A lone tyrosine, set in a loop among glutamates, serines and a glycine, marks the site considered here on the major strawberry allergen Fra a 1.07, from Fragaria ananassa. A second loop and a stretch of helix complete the surface.

Target sequence: MGVFTYETEFTSVIPPPRLYKAFVLDTDNLIPKIAPQAVKSTELVQGDGGVGTIKKIHLGEGSEYSYVKHQIDGLDKDNFVYNYSIIEGDAIGDKVEKISYEIKLVASPSGGSIIKSTSHYHCKGEVEIKEEHVKAGKERAAGLFKIIENYLLGNPDAYN

The binder is a nanobody (VHH) that starts as: EVQLVESGGGVVQPGGSLRLSCAASGFYLGFYRMSWVRQAPGKGPEWVSSISDDGGTTLYADSVKGRFTISRDNSKNTLYLQMNSLRPEDTALYYCARDFRRRGRFHRDVSSQGTLVTVSS

A model of the two together, with the target as the first chain:
């Protein structure tokens, strides 16, 4: 049972309070609207949106997989922290038990946000995680943040 | 506009290697399953390989399994096909395609024009 940890950063020109509202607080309404190719819809299967909530995310038409389940592990609106885990779905595969994420938004010196992300791959048995798989996941996340950024730039009244 | 542009084709001797690239524009590659398809002279299209949107699932035609490797670099919006141990029967026009899922099945909605790979002694 190995745990493999990876760190990455993303950047955005959108300041942390506005980005957090869009990406974290209203993500279930926003993402299916602006990126249906990534997420078709989201439903709460347990909980009310707080810590311990389990969401079933129906993936979009580009995805090999039909759904994933996320568990919310932590929320801190004042410090722009969002922690969650991917606990189910074919995208996780049979080699990984879960993937947990710790995300924090901090103000960039240039006026936007730095999105700090730490991921923990909880592997079954003696399984090696390929670096290509981790890299592809990071790049998918970067693409999603870019879509959110473009939306917010084109809709200056949204989530202000 | 949605476009796929491939490169890396050429002439190679049997047993040689080539790496094909497919650059995407107008959409984020990382949200789509992608495929390589080839068409030999006088034959219809033959599916070669596919890779899931996250790269976690790869599939190969039996004729290329163990010799070809599909990969992607979503930060460069680019798909790759590494072709090793090439044989004369691998001679074909190779093109990449974007897949989409409708009613549980994948269809190809955008394709590149193709790059010629010739394997001859």
């Amino acid at each position: 049972m190995g745990v493999f940890t990876y760190e990455t950063e993303f950047t955005s020109v959108i300041p942390p309070p506005r980005l957090y509202k869009a990406f974290v607080l209203d993500t279930d309404n926003l993402i299916p609207k602006i990126a249906p190719q990534a997420v078709k819809s989201t439903e709460l299967v347990q909980g009310d949106g707080g810590v311990g909530t389990i969401k079933k995310i129906h993936l979009g038409e580009g995805s090999e997989y039909s759904y994933v389940k996320h568990q919310i592990d932590g929320l801190d609106k004042d410090n722009f922290v969002y922690n969650y885990s991917i606990i189910e779905g074919d995208a996780i595969g049979d080699k990984v038990e879960k993937i947990s994420y710790e995300i924090k938004l901090v103000a960039s010196p240039s006026g936007g946000s730095i999105i700090k992300s730490t991921s923990h791959y909880h592997c079954k048995g003696e399984v090696e995680i390929k670096e290509e798989h981790v890299k592809a996941g990071k790049e998918r996340a970067a693409g999603l943040f870019k879509i959110i950024e473009n939306y917010l730039l084109g809709n200056p009244d949204a989530y202000n | 506009e949605v476009q796929l542009v491939e490169s890396g084709g050429g002439v190679v001797q049997p047993g040689g290697s080539l790496r094909l690239s497919c650059a995407a524009s107008g959409f984020y590659l990382g949200f789509y399953r992608m495929s390589w398809v080839r068409q030999a002279p006088g034959k219809g299209p033959e599916w070669v390989s596919s890779i899931s949107d996250d790269g976690g699932t790869t599939l190969y035609a039996d004729s290329v399994k163990g010799r070809f490797t599909i990969s992607r670099d979503n930060s460069k919006n680019t798909l790759y096909l590494q072709m090793n141990s090439l044989r004369p029967e691998d001679t074909a026009l190779y093109y990449c395609a974007r897949d989409f899922r409708r009613r549980g099945r994948f269809h190809r909605d955008v394709s590149s024009q193709g790059t010629l790979v010739t394997v001859s002694s």

All structures and effects on binding described here come from computation, not from measurement. Numbering is sequential along each chain and follows no antibody scheme. Each trial makes replacements in the baseline, the best design so far, within its binding loops CDR1, CDR2 and CDR3. The starting design has no reliably predicted position on the target, so its contacts are unknown.

## Trial 1: Position 31

What does Phe31→Met do in the binder's CDR1? It is predicted to weaken binding. A flat, rigid ring gives way to a flexible chain that is still hydrophobic. Neither design is placed reliably enough for contacts to explain the difference, and Phe31 stays.

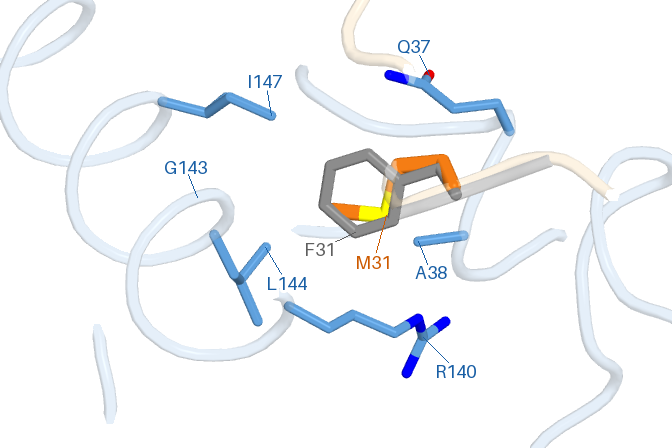
Phe31→Met is shown with target Gln37, Ala38, Arg140, Leu144 and Ile147, with the old side chain gray, the new one orange and target residues blue. Throughout, dashed lines are the polar contacts of just the one model drawn; a bond that most other predictions lack is treated as absent in the text.

## Trial 2: Positions 53, 55 and 101

How do Asp53→Ile and Gly55→Leu in CDR2 fare alongside Arg101→Gln in CDR3? Computed binding goes down. The binder loses two charges and a flexible glycine while gaining hydrophobic bulk. Its position remains uncertain, and no single replacement can be blamed. All three are dropped.

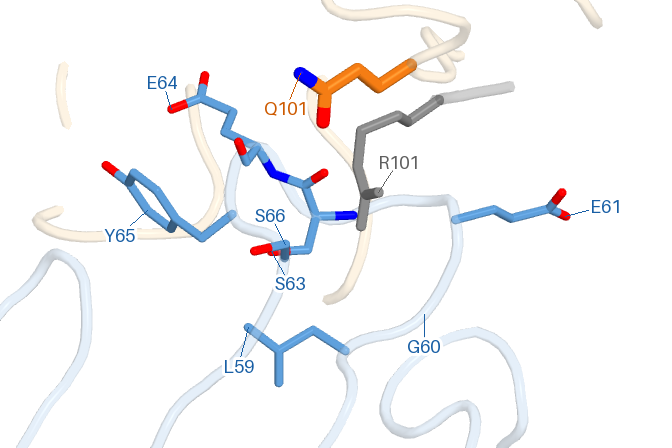
Arg101→Gln is shown with target Glu61, Ser63, Glu64, Tyr65 and Ser66.

## Trial 3: Neighbouring aspartates

What follows from Asp53→Ser with Asp54→Asn? The predicted effect is negative. Both CDR2 side chains stay polar but lose their charge. Charge or local loop shape may matter, though there are no dependable contacts to say which. Both aspartates remain.

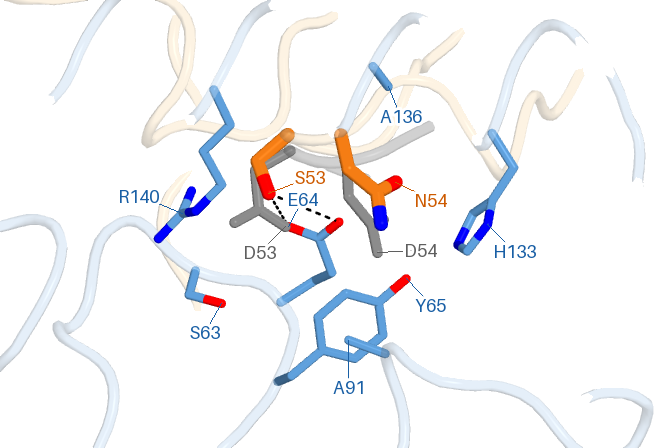
Asp53→Ser and Asp54→Asn are shown with target Ser63, Glu64, Tyr65, His133 and Arg140.

## Trial 4: Two amides

Do Tyr28→Gln in CDR1 and Asp53→Asn in CDR2 make a difference? Predicted affinity is about the same. Asparagine keeps the shape of aspartate, so charge at 53 may be dispensable here, although the two replacements could also offset each other. The binder's placement is still unresolved, and the baseline is kept.

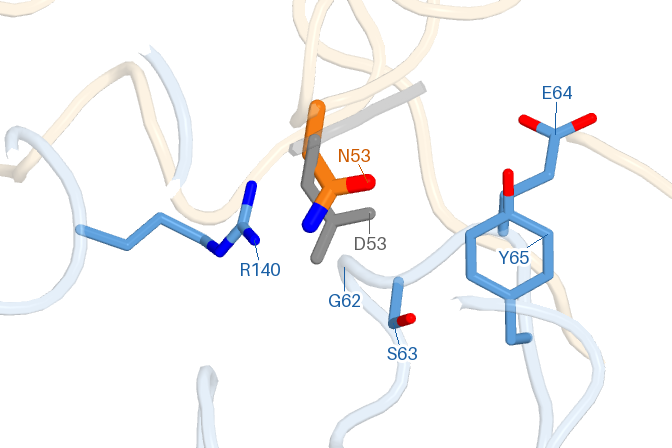
Asp53→Asn is shown with target Gly62, Ser63, Glu64, Tyr65 and Arg140.

## Trial 5: Positions 31, 32 and 101

What happens with Phe31→Tyr, Tyr32→His and Arg101→Leu together? Predicted affinity decreases. CDR1 keeps both rings in more polar forms, while CDR3 trades a positive charge for a hydrocarbon. No trustworthy contacts separate these effects, and the set is discarded.

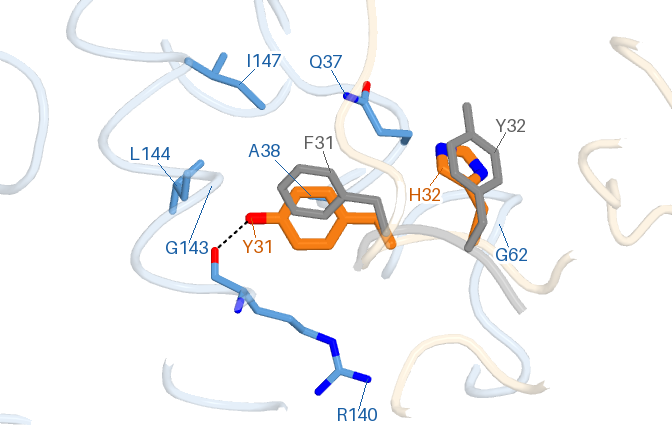
Phe31→Tyr and Tyr32→His are shown with target Gln37, Ala38, Gly62, Arg140 and Leu144.

## Trial 6: Positions 33 and 57

How does the binder respond to Arg33→Tyr in CDR1 and Thr57→Leu in CDR2? The pair is predicted to weaken binding. Losing an arginine could be costly at a site rich in glutamates, but that is an inference from chemistry alone, and the leucine's share is unknown. Neither is kept.

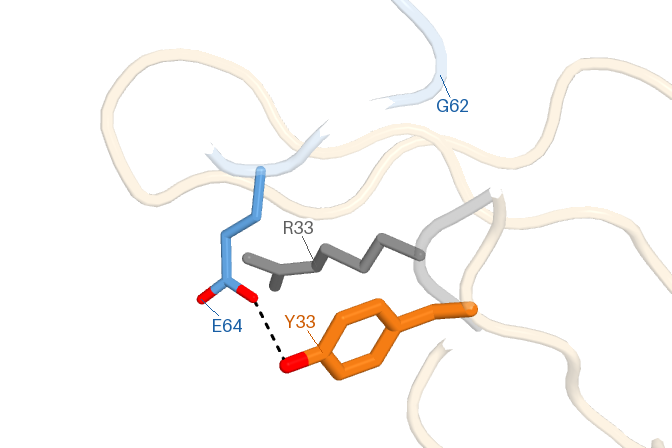
Arg33→Tyr is shown with target Gly62 and Glu64.

## Trial 7: Serine at 106

What does Phe106→Ser do in CDR3? Computed binding goes down. Serine offers a small hydroxyl in place of a broad ring, which suggests that size or hydrophobic surface is useful here. The models are too uncertain to identify a partner on the target, and the baseline stands.

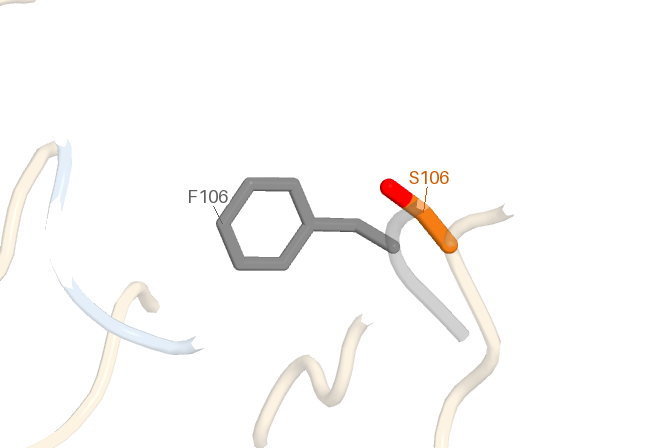
Phe106→Ser is shown with the old binder laid onto the new pose and no target residue close enough to draw.

## Trial 8: Serine at 53

What does Asp53→Ser do on its own? Its predicted effect is negative, so it needs no accompanying change at 54 to do harm. Since the design with asparagine held level, serine may simply be too short, although no reliable contacts confirm this. Asp53 is retained.

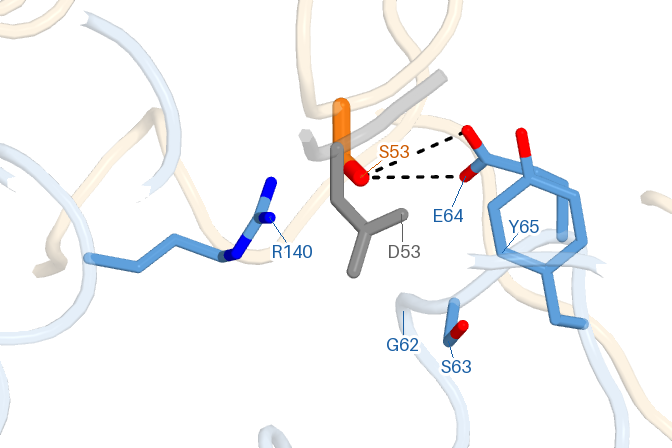
Asp53→Ser is shown with target Gly62, Ser63, Glu64, Tyr65 and Arg140.

## Trial 9: Tyrosine at 101

How does Arg101→Tyr fare alone? Predicted affinity decreases, again without a settled position on the target. Glutamine and leucine at 101 came with other replacements, whereas this trial isolates the position. Arginine's reach, charge or hydrogen-bond donors probably supply something all three lack, and it stays.

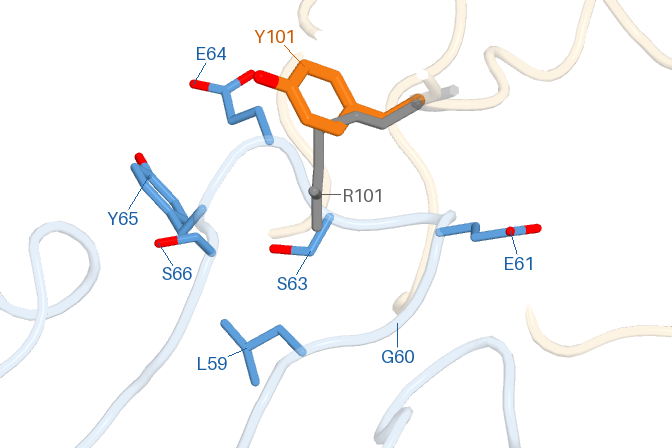
Arg101→Tyr is shown with target Glu61, Ser63, Glu64, Tyr65 and Ser66.

## Trial 10: Positions 32 and 106

What comes of Tyr32→Asn with Phe106→Tyr? Together they are predicted to weaken binding. CDR1 loses a ring, and a CDR3 ring gains a hydroxyl. Either could be responsible, and the uncertain complex cannot distinguish them. The starting design remains the baseline.

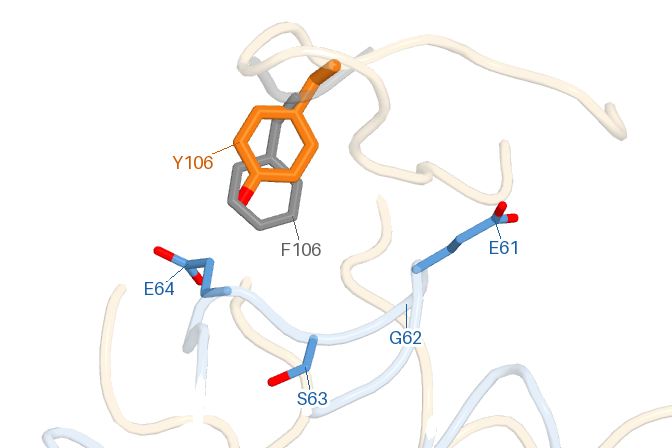
Phe106→Tyr is shown with target Glu61, Gly62, Ser63 and Glu64.

## Trial 11: Tryptophan at 106

What does Phe106→Trp do? Computed binding goes up slightly. Where the baseline had no dependable placement, this design has one, with Trp106 lying against target Gly62, Ser63 and Glu64.

Glycine and serine leave a loop's backbone accessible, and tryptophan's double ring may cover it better than phenylalanine can. That reading also fits the loss with serine at 106. Trp106 enters the baseline.

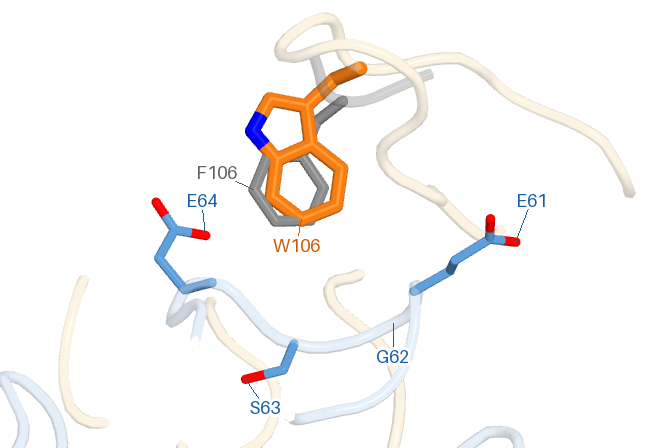
Phe106→Trp is shown with target Glu61, Gly62, Ser63 and Glu64.

## Trial 12: Positions 30, 57 and 107

What happens with one replacement in each binding loop, Gly30→Leu, Thr57→Ile and His107→Tyr? Predicted affinity increases greatly. Gly30 only grazed target Arg140, whereas Leu30 rests against it. Likewise, Ile57 packs against target Tyr65, which threonine hardly reached. Position 107 makes no lasting target contact before or after.

Arginine's hydrocarbon stem and tyrosine's ring both suit hydrophobic neighbours, so added packing is a plausible cause, though no replacement is isolated. Other contacts shift too. Binder Tyr28 leaves target Gly143 and the Glu139 backbone for Ile147. Binder Asp53 exchanges its salt bridge with Arg140 for hydrogen bonds to target Ser63 and the Glu64 backbone. All three replacements are carried forward.

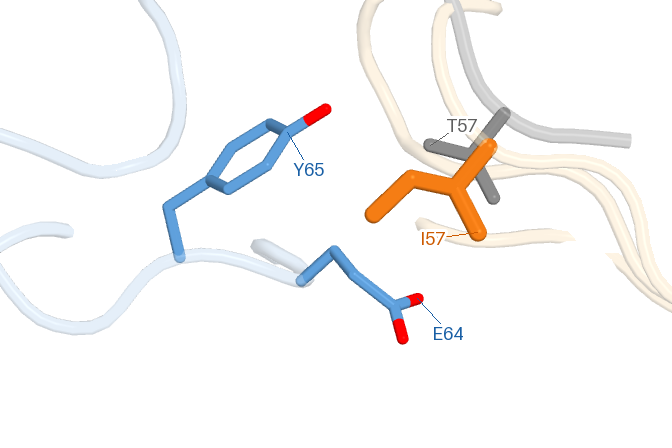
Thr57→Ile is shown with target Glu64 and Tyr65.

## Trial 13: Positions 57 and 106

What if Ile57→Thr and Trp106→Phe restore two starting residues? The predicted effect is strongly negative. Thr57 only brushes target Glu64 and Tyr65, giving up isoleucine's packing on the tyrosine. Phe106 still meets Glu64 but no longer covers Gly62 and Ser63.

Binder Leu30 also loses its packing on Arg140, and Asp53 and Asp54 lose contacts with Tyr65, although binder Arg101 gains contacts with Ser66 and the Tyr65 backbone. The smaller side chains appear to loosen the fit beyond their own positions. The baseline keeps Ile57 and Trp106.

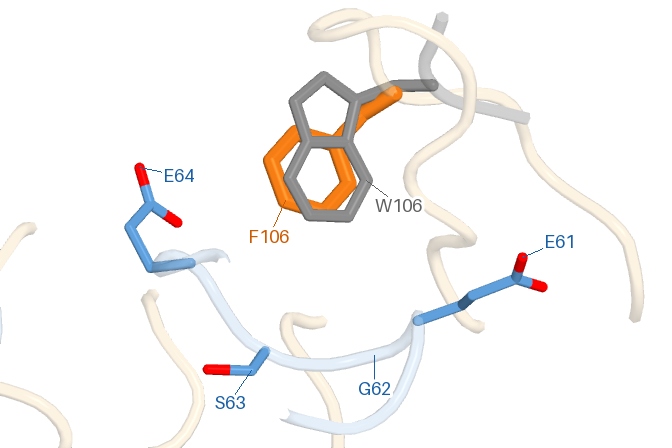
Trp106→Phe is shown with target Glu61, Gly62, Ser63 and Glu64.

## Trial 14: Positions 28 and 57

How do Tyr28→Val and Ile57→Asn fare? Computed binding goes down sharply. In the baseline, Tyr28 leans on target Ile147 and Ile57 on target Tyr65, but the new design cannot be placed with confidence. Valine has less reach and asparagine is polar, so packing may suffer on both the helix and the loop. Their separate costs are unknown, and both are dropped.

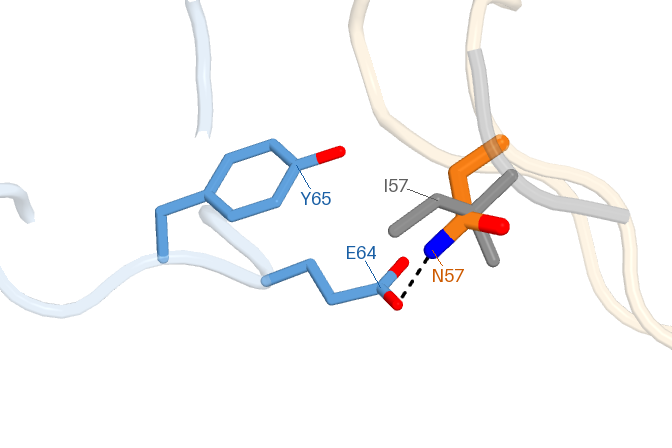
Ile57→Asn is shown with target Glu64 and Tyr65.

## Trial 15: Positions 28, 31 and 101

What results from Tyr28→Ser, Phe31→Met and Arg101→Gln? They are predicted to weaken binding greatly, and the binder loses its defined position. In the baseline, Tyr28 touches target Ile147, while Phe31 nestles among Gln37, Ala38, Arg140, Leu144 and Ile147. Binder Arg101 hydrogen-bonds to target Ser66 and the backbone of Ser63 and Glu64, and its own backbone pairs with that of Glu61.

These contacts suggest why replacements at 31 and 101 fared poorly earlier. Phenylalanine may fill a largely nonpolar niche better than flexible methionine or hydroxyl-bearing tyrosine, and arginine can donate hydrogen bonds to several loop oxygens at once. The baseline is unchanged.

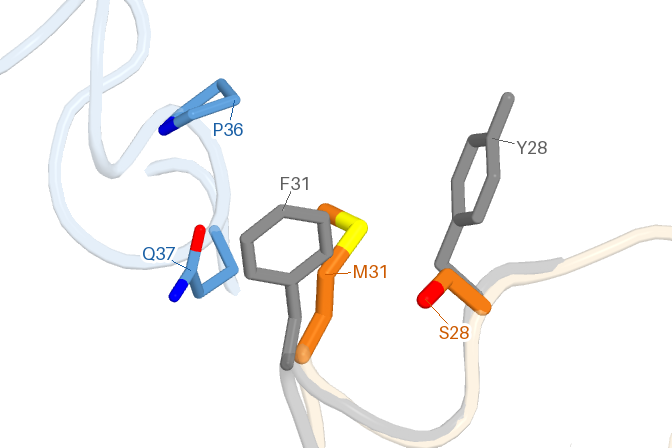
Phe31→Met and Tyr28→Ser are shown with target Pro36 and Gln37, with the old binder laid onto the new pose.

## Trial 16: Positions 32, 52 and 100

What do Tyr32→Ser, Ser52→Arg and Phe100→Lys do together? Predicted affinity decreases. Ser32 hydrogen-bonds to target Gln37, where tyrosine packed against both Gln37 and Gly62. In CDR2, Arg52 keeps serine's contacts with Glu64 and Tyr65 and adds a salt bridge to Glu64. In CDR3, Lys100 still lies against Glu61 and now forms a salt bridge with it.

Elsewhere, binder Phe27 and Tyr28 gain contacts with Gln37 and Leu30 with Gly143, while Asp53 and Asp54 lose theirs with Tyr65. The contacts do not readily explain the decline. Perhaps the salt bridges barely repay the cost of pulling charges from water, leaving the lost rings uncompensated. None of the three is kept.

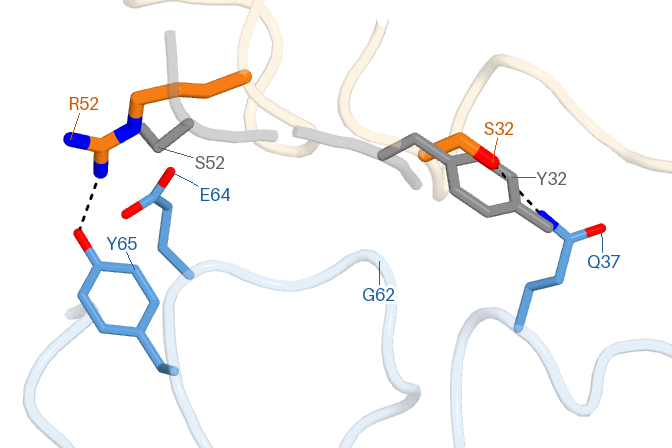
Ser52→Arg and Tyr32→Ser are shown with target Gln37, Gly62, Glu64 and Tyr65.

## Trial 17: Positions 56 and 100

How does the binder respond to Gly56→Leu in CDR2 and Phe100→Val in CDR3? The predicted effect is positive. Gly56 only skimmed target Tyr65, whereas Leu56 reaches the helix and settles against Glu132, His133 and Ala136. Val100 packs against Glu61, as phenylalanine did.

Binder Tyr28 gains a backbone hydrogen bond to Gln37, and binder Arg102 gains packing on Glu61. Asp53 and Asp54 lose the same Tyr65 contacts as in the previous trial, so these seem dispensable. The small Ala136 probably leaves room for leucine to cover more of the helix, though valine may also contribute. Both replacements join the baseline.

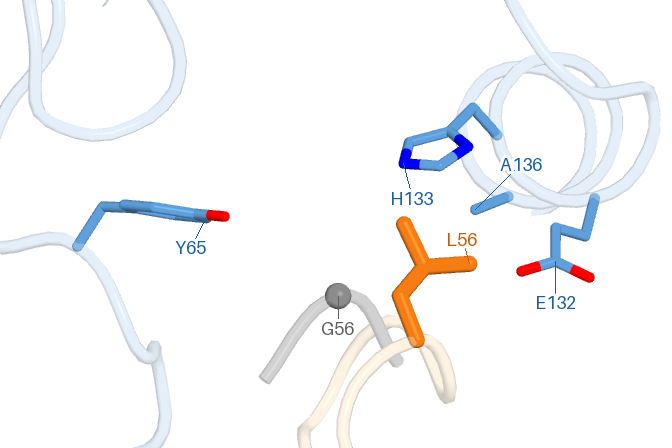
Gly56→Leu is shown with target Tyr65, Glu132, His133 and Ala136.

## The resulting design

The best design overall comes from trial 17 and carries Gly30→Leu, Gly56→Leu, Thr57→Ile, Phe100→Val, Phe106→Trp and His107→Tyr. Its predicted binding is far stronger than that of the start, and its interface is modelled with confidence.

Final sequence: EVQLVESGGGVVQPGGSLRLSCAASGFYLLFYRMSWVRQAPGKGPEWVSSISDDGLITLYADSVKGRFTISRDNSKNTLYLQMNSLRPEDTALYYCARDVRRRGRWYRDVSSQGTLVTVSS

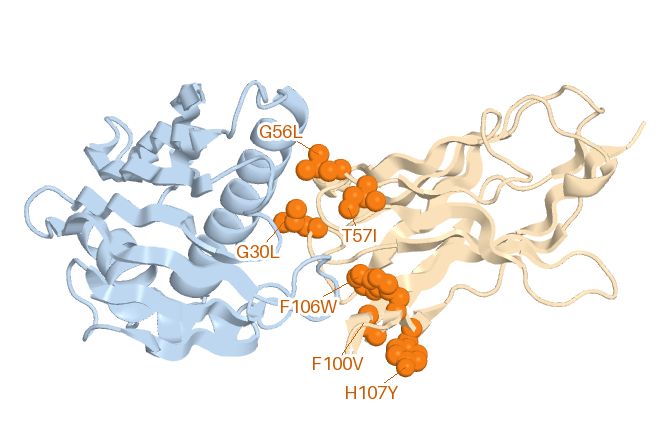
The whole final complex is shown with the target pale blue, the binder pale orange and the side chains that differ from the start as orange spheres.

## What this target wants

Along the target loop from Glu61 to Ser66, the predictions favor broad packing combined with hydrogen bonds to the backbone. The binder supplies a large ring with Trp106, and backbone hydrogen bonds through Arg33, Asp53 and Arg101. Its Arg33 and Arg102 form salt bridges with target Glu64 and Glu61, respectively, while valine appears sufficient at 100.

Around target Gln37 and Ile147, the predictions favor aromatic CDR1 residues, most clearly Phe31, supported by Tyr28 and Tyr32. They also favor branched hydrophobic side chains at binder positions 30, 56 and 57, although these arrived in groups. In the final model, Leu30 covers Glu139 and Arg140, Leu56 lies on the helix near Ala136, and Ile57 now rests on Glu64.

The predictions argue against shrinking the rings at 31 and 106, replacing Arg101, or putting serine at 53. Less directly, they disfavor a polar residue at 57 and trading aromatic packing for extra salt bridges, however acidic the site looks.